Target, the head-tail adaptor of bacteriophage SPP1: MRPVSIGVEPTAATLTTVYTVPTGYYAKMNLMYIHNAGSGSKYITVQWIDTSASATHDILNQYSMNAKTYLQFNGGAYIVLEEGDQIKIETESGSVFTFLATFEETGLTRQ

Starting design, a 67-residue minibinder: MSDAERMLLMLKQMVRQIIDMYRGLMSKRAIRRLAPYMLRDLRYQGASEEELQELADFVEEQVREMN

This is the structural model for those sequences.
């Protein structure tokens, strides 16, 4: 397995793909850190695009965060992403956010 | 404790958590990629240059200690 991290300062009001599981792998998202670095209360949406099921799951749906606050998800629970799955984020117009996440990629054993 | 001091402590804890998850050398690359964002966020929280240098030094120390 191999560690992967991503960091982004997303363009506000723009649905942005921040991670795609590479071909031949599955991934575990172990840590997610979100910071509203702006001066006002703003919301963020974080989506897991489940490509095999043709479904979108909201990890956070327009979750409002006070200015200068952060949210950190870590610990024993993790999201398993299959080959080709994506993480997308969209932040409120006028916002300044930081999104960090770490993943553990594992090569698939084909049968 | 100021917002900047609180964030500094949280970011150090997050670096340690990443190291624990990825066991040493494999986490070096992950932490190096995240460090600029951590420093920017700490600056946004009003950190002094001394506090920013403390985080930068901590990250460098952690990366150097990986085997």
């Amino acid at each position: 397995m191999r560690p992967v991290s991503i960091g982004v300062e997303p363009t506000a009001a723009t649905l942005t793909t921040v991670y795609t599981v590479p071909t031949g792998y599955y991934a575990k998202m172990n840590l997610m850190y979100i910071h509203n670095a702006g001066s006002g209360s703003k919301y963020i949406t974080v989506q897991w695009i489940d490509t095999s099921a043709s479904a979108t799951h909201d990890i956070l749906n327009q979750y409002s965060m006070n200015a200068k606050t952060y949210l950190q998800f870590n610990g024993g629970a993790y999201i398993v992403l299959e080959e080709g799955d994506q993480i997308k984020i969209e932040t409120e117009s006028g916002s300044v956010f930081t999104f960090l996440a770490t993943f553990e990629e594992t090569g698939l054993t084909r049968q | 404790m100021s917002d900047a001091e609180r964030m500094l402590l949280m970011l150090k804890q997050m670096v340690r958590q990443i190291i624990d998850m990825y066991r040493g050398l494999m986490s070096k690359r992950a932490i190096r990629r995240l460090a600029p964002y951590m420093l920017r966020d700490l600056r946004y929280q009003g950190a002094s240059e001394e506090e920013l240098q403390e985080l930068a030094d901590f990250v460098e120390e952690q990366v150097r200690e990986m085997n």

The site lay mostly on the target's strands. The binder's first helix rested against target L31, Y33, H35, Y70 and Q72, with binder Y22 reaching target P3 and T102 to E104. The second helix ran along target S5 to E9, T98 and L100, and on to K68.

All structures and binding outcomes here came from computation, not experiment. Each trial was built on and compared with the baseline, the best design up to that point.

## Trial 1: positions 11 and 44

With L to M at position 11 and Y to R at position 44, predicted affinity rose, and the variant became the baseline. On the second helix, R44 kept the tyrosine's contact with target A37 and its backbone hydrogen bond to target K68, and added a salt bridge to target E9. On the first helix, M11 only grazed target Y33, where leucine had packed. The new charge pair is a plausible explanation, but neither change was tested alone.

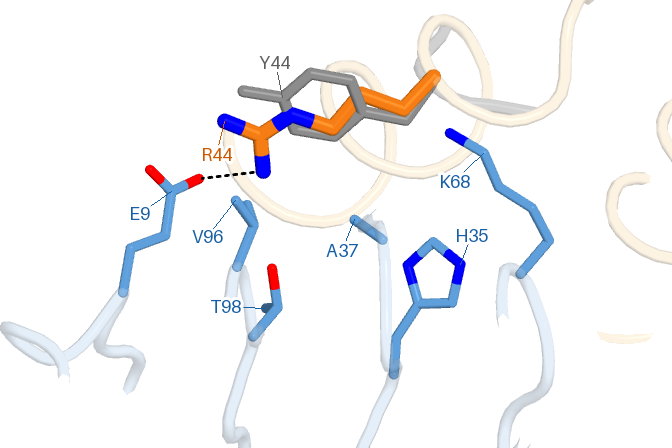
Y to R at position 44 near target E9, A37 and K68, with the old side chain gray, the new one orange and target residues blue. In every panel, a dashed line is a polar contact in that particular model; only those that persist from model to model count as bonds in the text.

## Trial 2: positions 22 and 37

Changing Y to F at position 22 and Y to K at position 37 gave a design predicted to bind more weakly. F22 retained the ring contacts but lost hydrogen bonds to target N30, T102 and the F103 backbone. Binder Y37 had covered target G7, V8, E9, T98 and L100 and hydrogen-bonded to the G7 backbone, whereas lysine touched only G7. Either loss could have contributed.

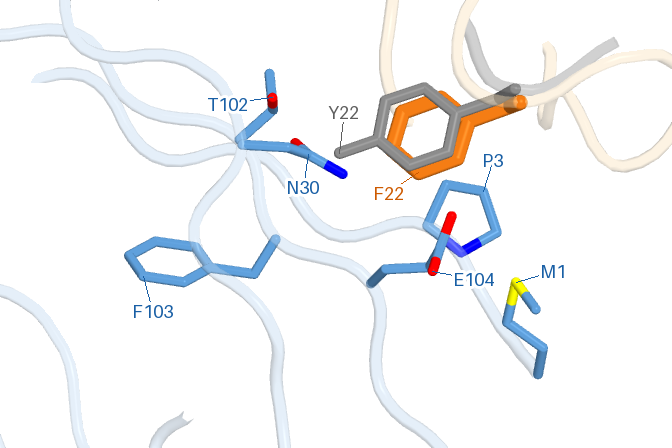
Y to F at position 22, with target P3, N30, T102, F103 and E104.

## Trial 3: positions 41 and 44

Predicted affinity fell sharply with D to Q at position 41 and R to L at position 44. The variant could not be placed reliably on the target. Binder D41 had hydrogen-bonded to target Y33, H35 and T98, and leucine could not reproduce R44's salt bridge, so two polar attachments were disturbed together.

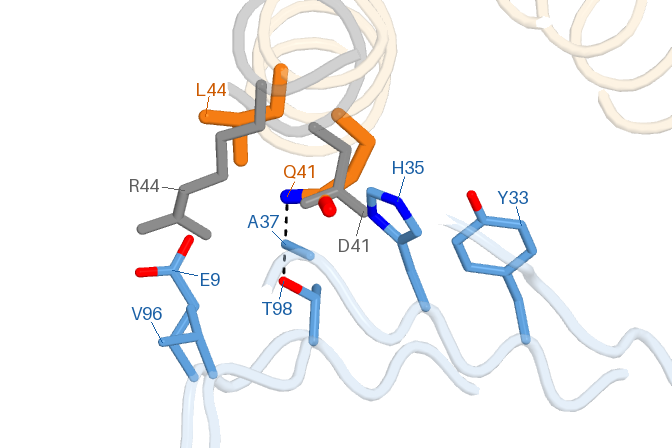
D to Q at position 41 and R to L at position 44, with target E9, Y33, H35, A37 and T98.

## Trial 4: position 40

R to Y at position 40 was predicted to bind much more weakly. The arginine, on the second helix, had formed a salt bridge with target E9. No dependable complex emerged with the neutral, bulky tyrosine, suggesting that this position needed a positive charge.

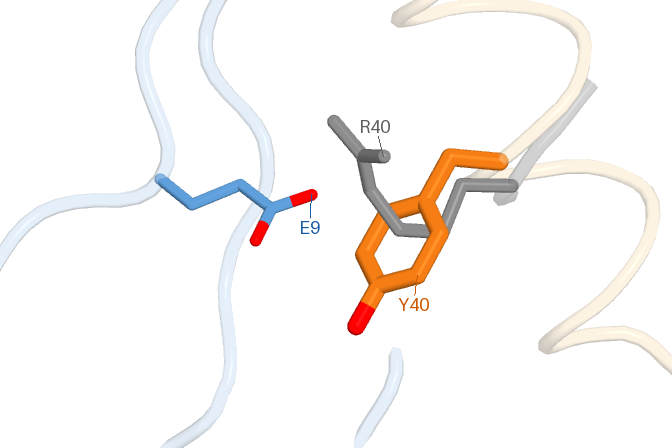
R to Y at position 40, with target E9.

## Trial 5: positions 7 and 17

Two first-helix changes, M to V at position 7 and Q to R at position 17, lowered predicted affinity. Methionine had lain against target H35 and Y70, while the shorter valine only brushed Y33 and H35. R17 touched target N74 without the glutamine's hydrogen bond. New contacts elsewhere apparently did not compensate.

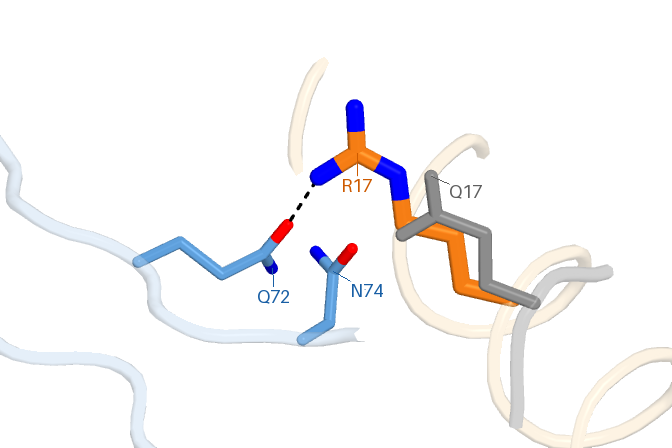
Q to R at position 17, with target Q72 and N74.

## Trial 6: positions 17 and 41

After Q to N at position 17 and D to Y at position 41, predicted affinity dropped steeply. The binding geometry was left uncertain. Asparagine may have been too short to reach target N74, and tyrosine was probably too large for the aspartate's place among target Y33, H35 and T98.

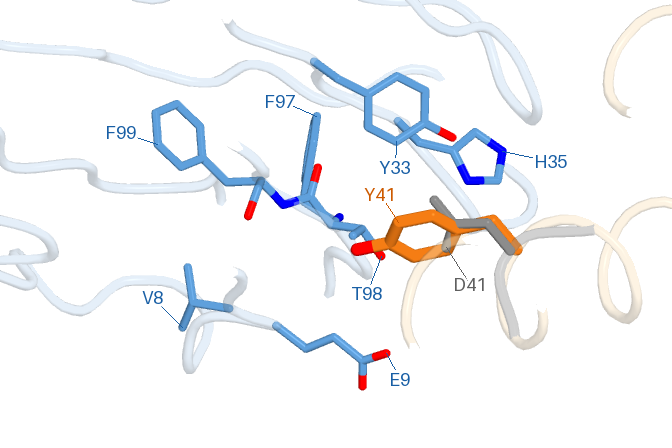
D to Y at position 41, laid onto the baseline's pose, with target E9, Y33, H35 and T98.

## Trial 7: positions 22 and 26

The variant with Y to A at position 22 and M to V at position 26 was predicted to bind far more weakly. It had no trustworthy placement. Alanine removed both the ring and the hydroxyl that had engaged the patch around target T102, while valine shortened a loop residue that had touched target P3.

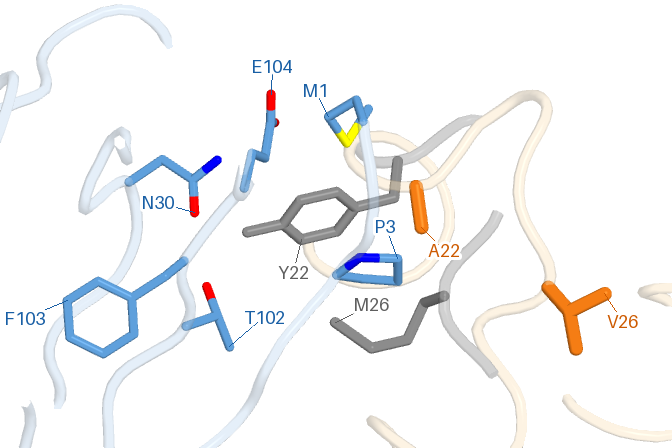
Y to A at position 22 and M to V at position 26, with target P3, N30, T102 and E104.

## Trial 8: position 25

L to R at position 25 was predicted to bind more tightly and joined the baseline. In the loop between the helices, leucine had contacted target M1 and P3, while arginine touched only M1. Binder M26 gained contact with target V4, and binder D41 with target Y33, but other contacts disappeared. The contacts did not clearly explain the gain.

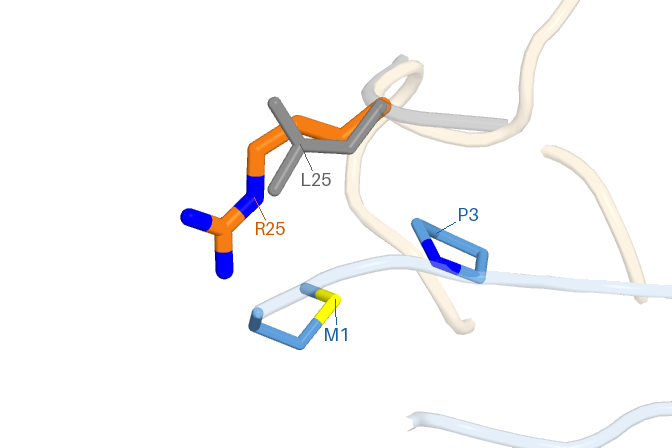
L to R at position 25, with target M1 and P3.

## Trial 9: position 41

On its own, D to Q at position 41 caused a large fall in predicted affinity. The complex could no longer be modelled with confidence. Glutamine can form hydrogen bonds, but it is longer and uncharged, so the cluster of target Y33, H35 and T98 probably depended on aspartate's short reach, its charge, or both.

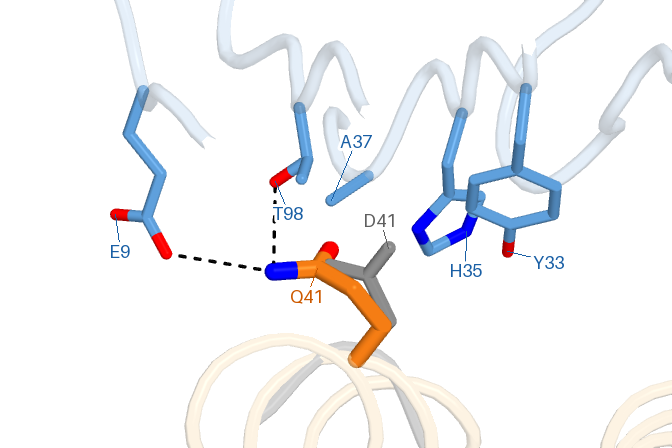
D to Q at position 41, with target Y33, H35 and T98.

## Trial 10: positions 22 and 38

Y to Q at position 22 together with M to F at position 38 greatly weakened predicted binding. No reliable arrangement was found. Glutamine offered polar atoms but no ring to cover target P3 and F103. Binder M38 had only skimmed target L100, and phenylalanine's share of the loss was unknown.

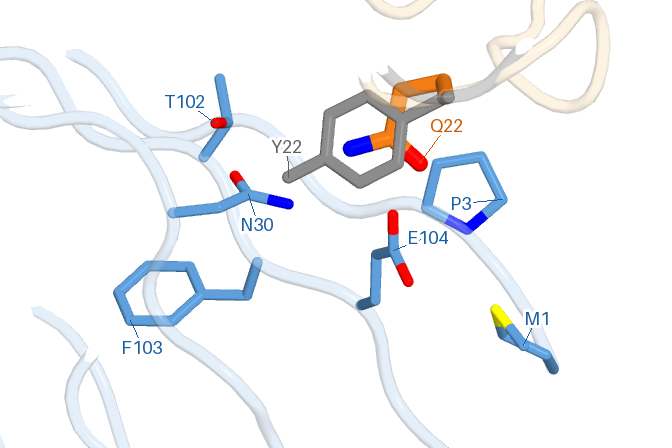
Y to Q at position 22, with target P3, N30, T102 and F103.

## Trial 11: position 22

Predicted affinity fell when Y to F at position 22 was tried alone. The ring still met target P3, T102, F103 and E104, but the hydrogen bonds to N30 and T102 were gone, and binder M26 lost contact with target V4 and T102. Since only the hydroxyl had been removed, it evidently helped hold this end of the binder.

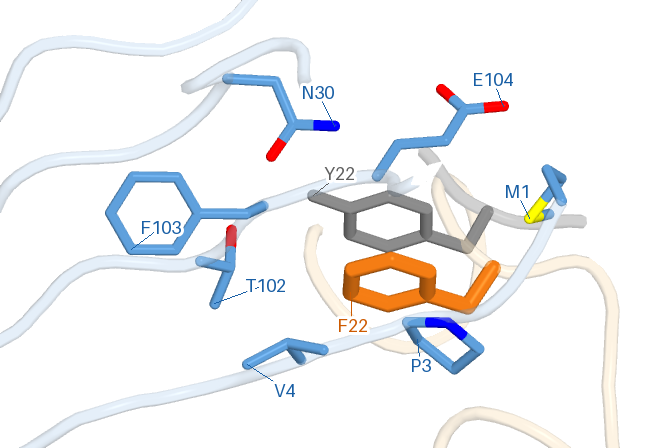
Y to F at position 22, with target P3, V4, N30, T102 and E104.

## Trial 12: position 7

M to F at position 7 left predicted affinity essentially unchanged, and the baseline kept methionine. Phenylalanine contacted the same target residues, H35 and Y70, with small gains and losses elsewhere. This aromatic patch seemed to accept either large nonpolar side chain.

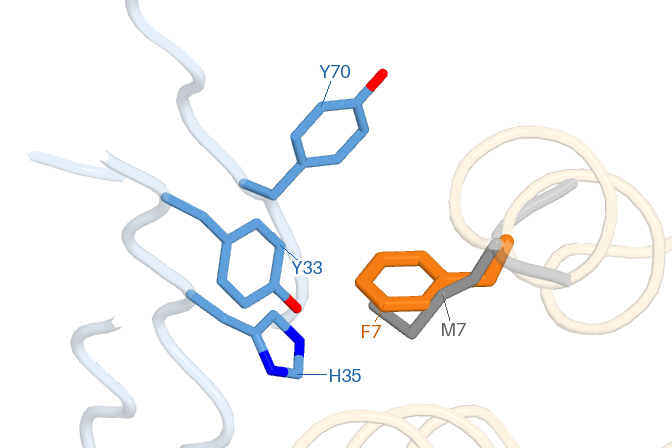
M to F at position 7, with target Y33, H35 and Y70.

## Trial 13: positions 11 and 25

With M to P at position 11 and R to Y at position 25, the design was predicted to bind much more weakly. Its position on the target was unresolved. Binder M11 had made only slight contact with target Y33, but proline lacks a backbone NH and could have distorted the first helix. The effect of tyrosine near target M1 could not be separated out.

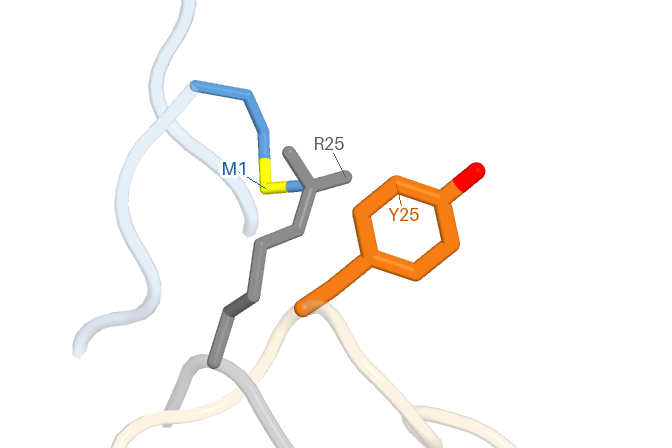
R to Y at position 25, with target M1.

## Trial 14: positions 34 and 40

L to M at position 34 and R to S at position 40 brought a steep decline in predicted affinity. M34 touched target S5, as leucine had. S40 hydrogen-bonded to target E9 in place of the salt bridge, and binder R33 lost its hydrogen bond to the target S5 backbone. Losing the charge was a likely cause, consistent with trial 4, although methionine may have contributed.

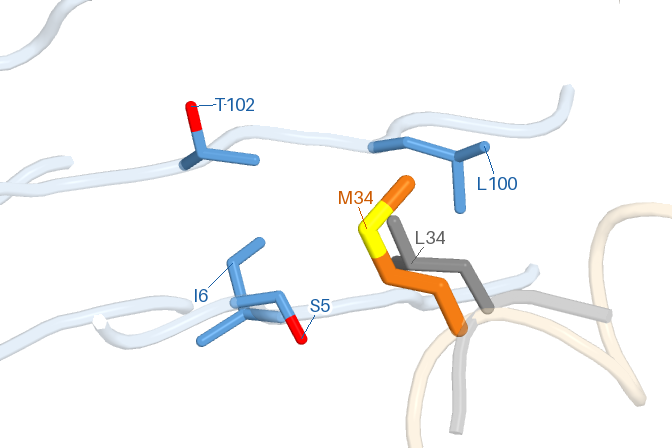
L to M at position 34, with target S5, L100 and T102.

## Trial 15: position 22

Predicted binding was far weaker with Y to N at position 22. Asparagine touched only target P3, giving up N30, T102, F103 and E104 along with both hydrogen bonds. Compared with phenylalanine's milder loss, this suggested that the ring's bulk and reach mattered in addition to the hydroxyl.

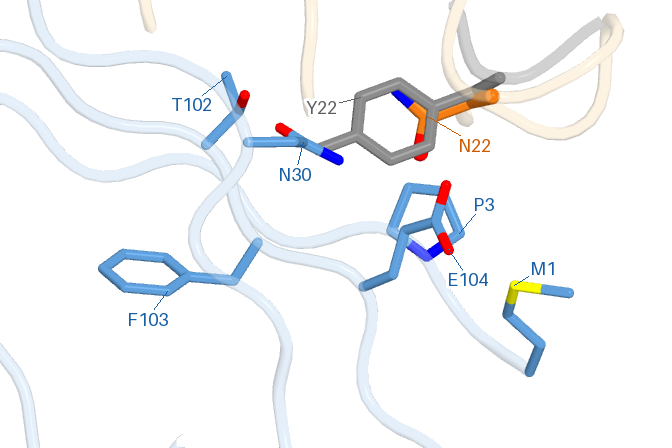
Y to N at position 22, with target P3, N30, T102, F103 and E104.

## Trial 16: position 45

Q to Y at position 45 reduced predicted affinity. On the second helix, tyrosine kept the contact with target K68 and the hydrogen bond to its backbone. It also reached target H35, which binder M7 no longer touched. The ring may have displaced a useful contact from the other helix.

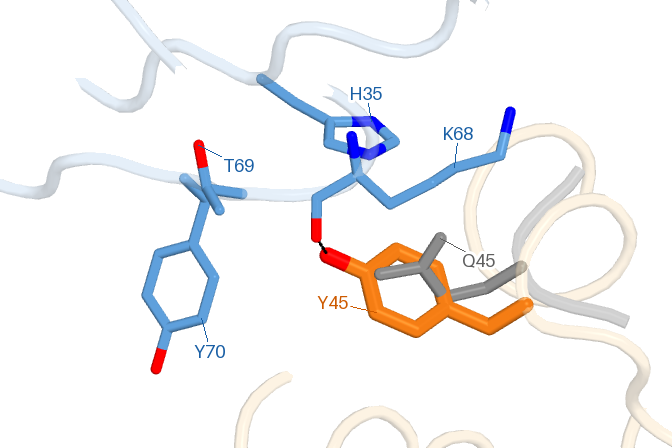
Q to Y at position 45, with target H35, K68 and Y70.

## Trial 17: position 10

The design with M to F at position 10 was predicted to bind more tightly and became the baseline. Methionine had contacted target Y33 and Y70, and phenylalanine extended this to L71 and Q72. Binder M11 also settled against target Y33, and binder M7 gained a backbone hydrogen bond to target Y70. A broad, rigid ring probably fitted this tyrosine-lined surface better than a flexible chain.

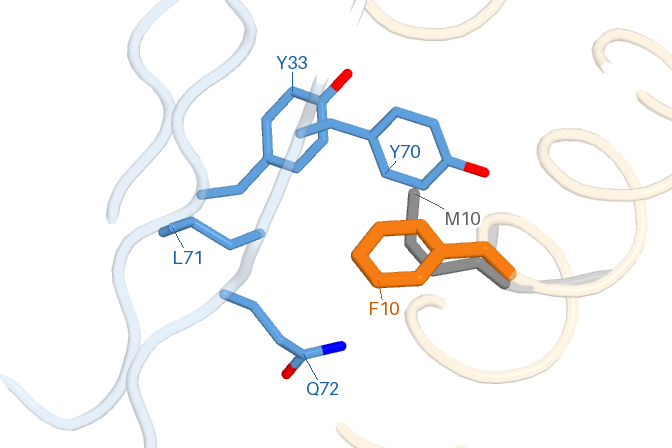
M to F at position 10, with target Y33, Y70, L71 and Q72.

## Trial 18: position 40

Predicted affinity held about level with R to K at position 40, so arginine stayed. Lysine preserved both the contact and the salt bridge with target E9. Beside the tyrosine and serine variants, this implied that a long, positive side chain mattered more than arginine's particular shape.

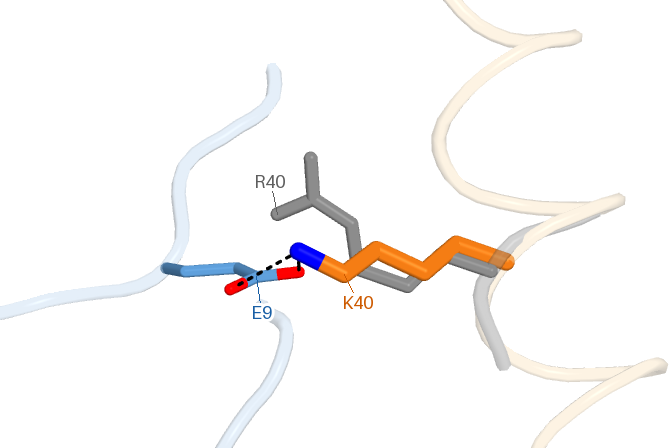
R to K at position 40, with target E9.

## Trial 19: position 38

M to D at position 38 cut predicted affinity severely. No convincing complex was obtained, although the methionine had scarcely reached target L100. Aspartate may have put a charge in nonpolar surroundings or destabilized the binder's own fold; the interface contacts alone did not account for the loss.

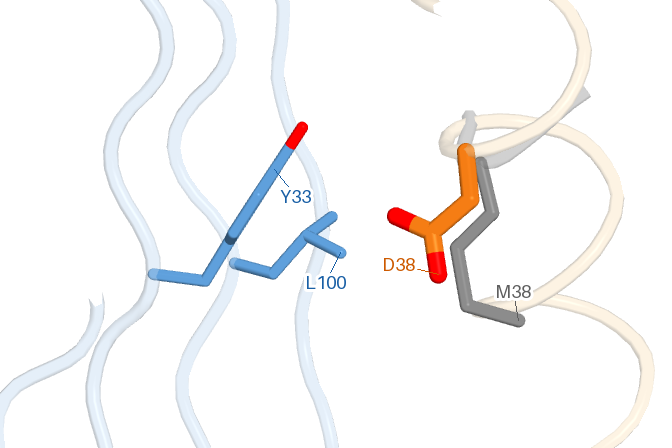
M to D at position 38, laid onto the baseline's pose, with target Y33 and L100.

## The final design

The best design came from trial 17: MSDAERMLLFMKQMVRQIIDMYRGRMSKRAIRRLAPYMLRDLRRQGASEEELQELADFVEEQVREMN

It carried M to F at position 10, L to M at position 11, L to R at position 25 and Y to R at position 44. It was predicted to bind far more tightly than the starting design, with a confidently modelled interface.

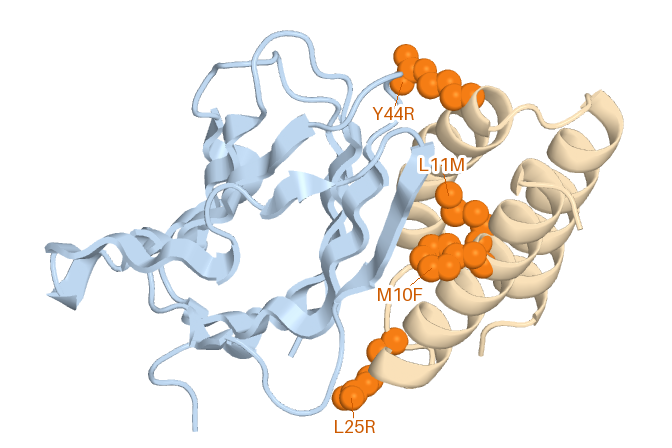
The final complex, with the target pale blue, the binder pale orange and side chains that differ from the start as orange spheres.

## What the target wants

The predictions favored three polar anchors on the binder: Y22, with its ring against target P3 and F103 and its hydroxyl at N30 and T102; D41 among target Y33, H35 and T98; and arginine or lysine at position 40 facing target E9. R44 and Y37 also looked useful, though they were only tested in paired changes.

On the first helix, the predictions favored large nonpolar side chains over target Y33, H35 and Y70: phenylalanine at position 10, and methionine or phenylalanine at position 7. Arginine was preferred to leucine at position 25, for unclear reasons.

They argued against replacing Y22, lengthening and neutralizing D41, removing the charge at position 40, and placing aspartate at position 38 or tyrosine at position 45. Proline within the first helix was also suspect.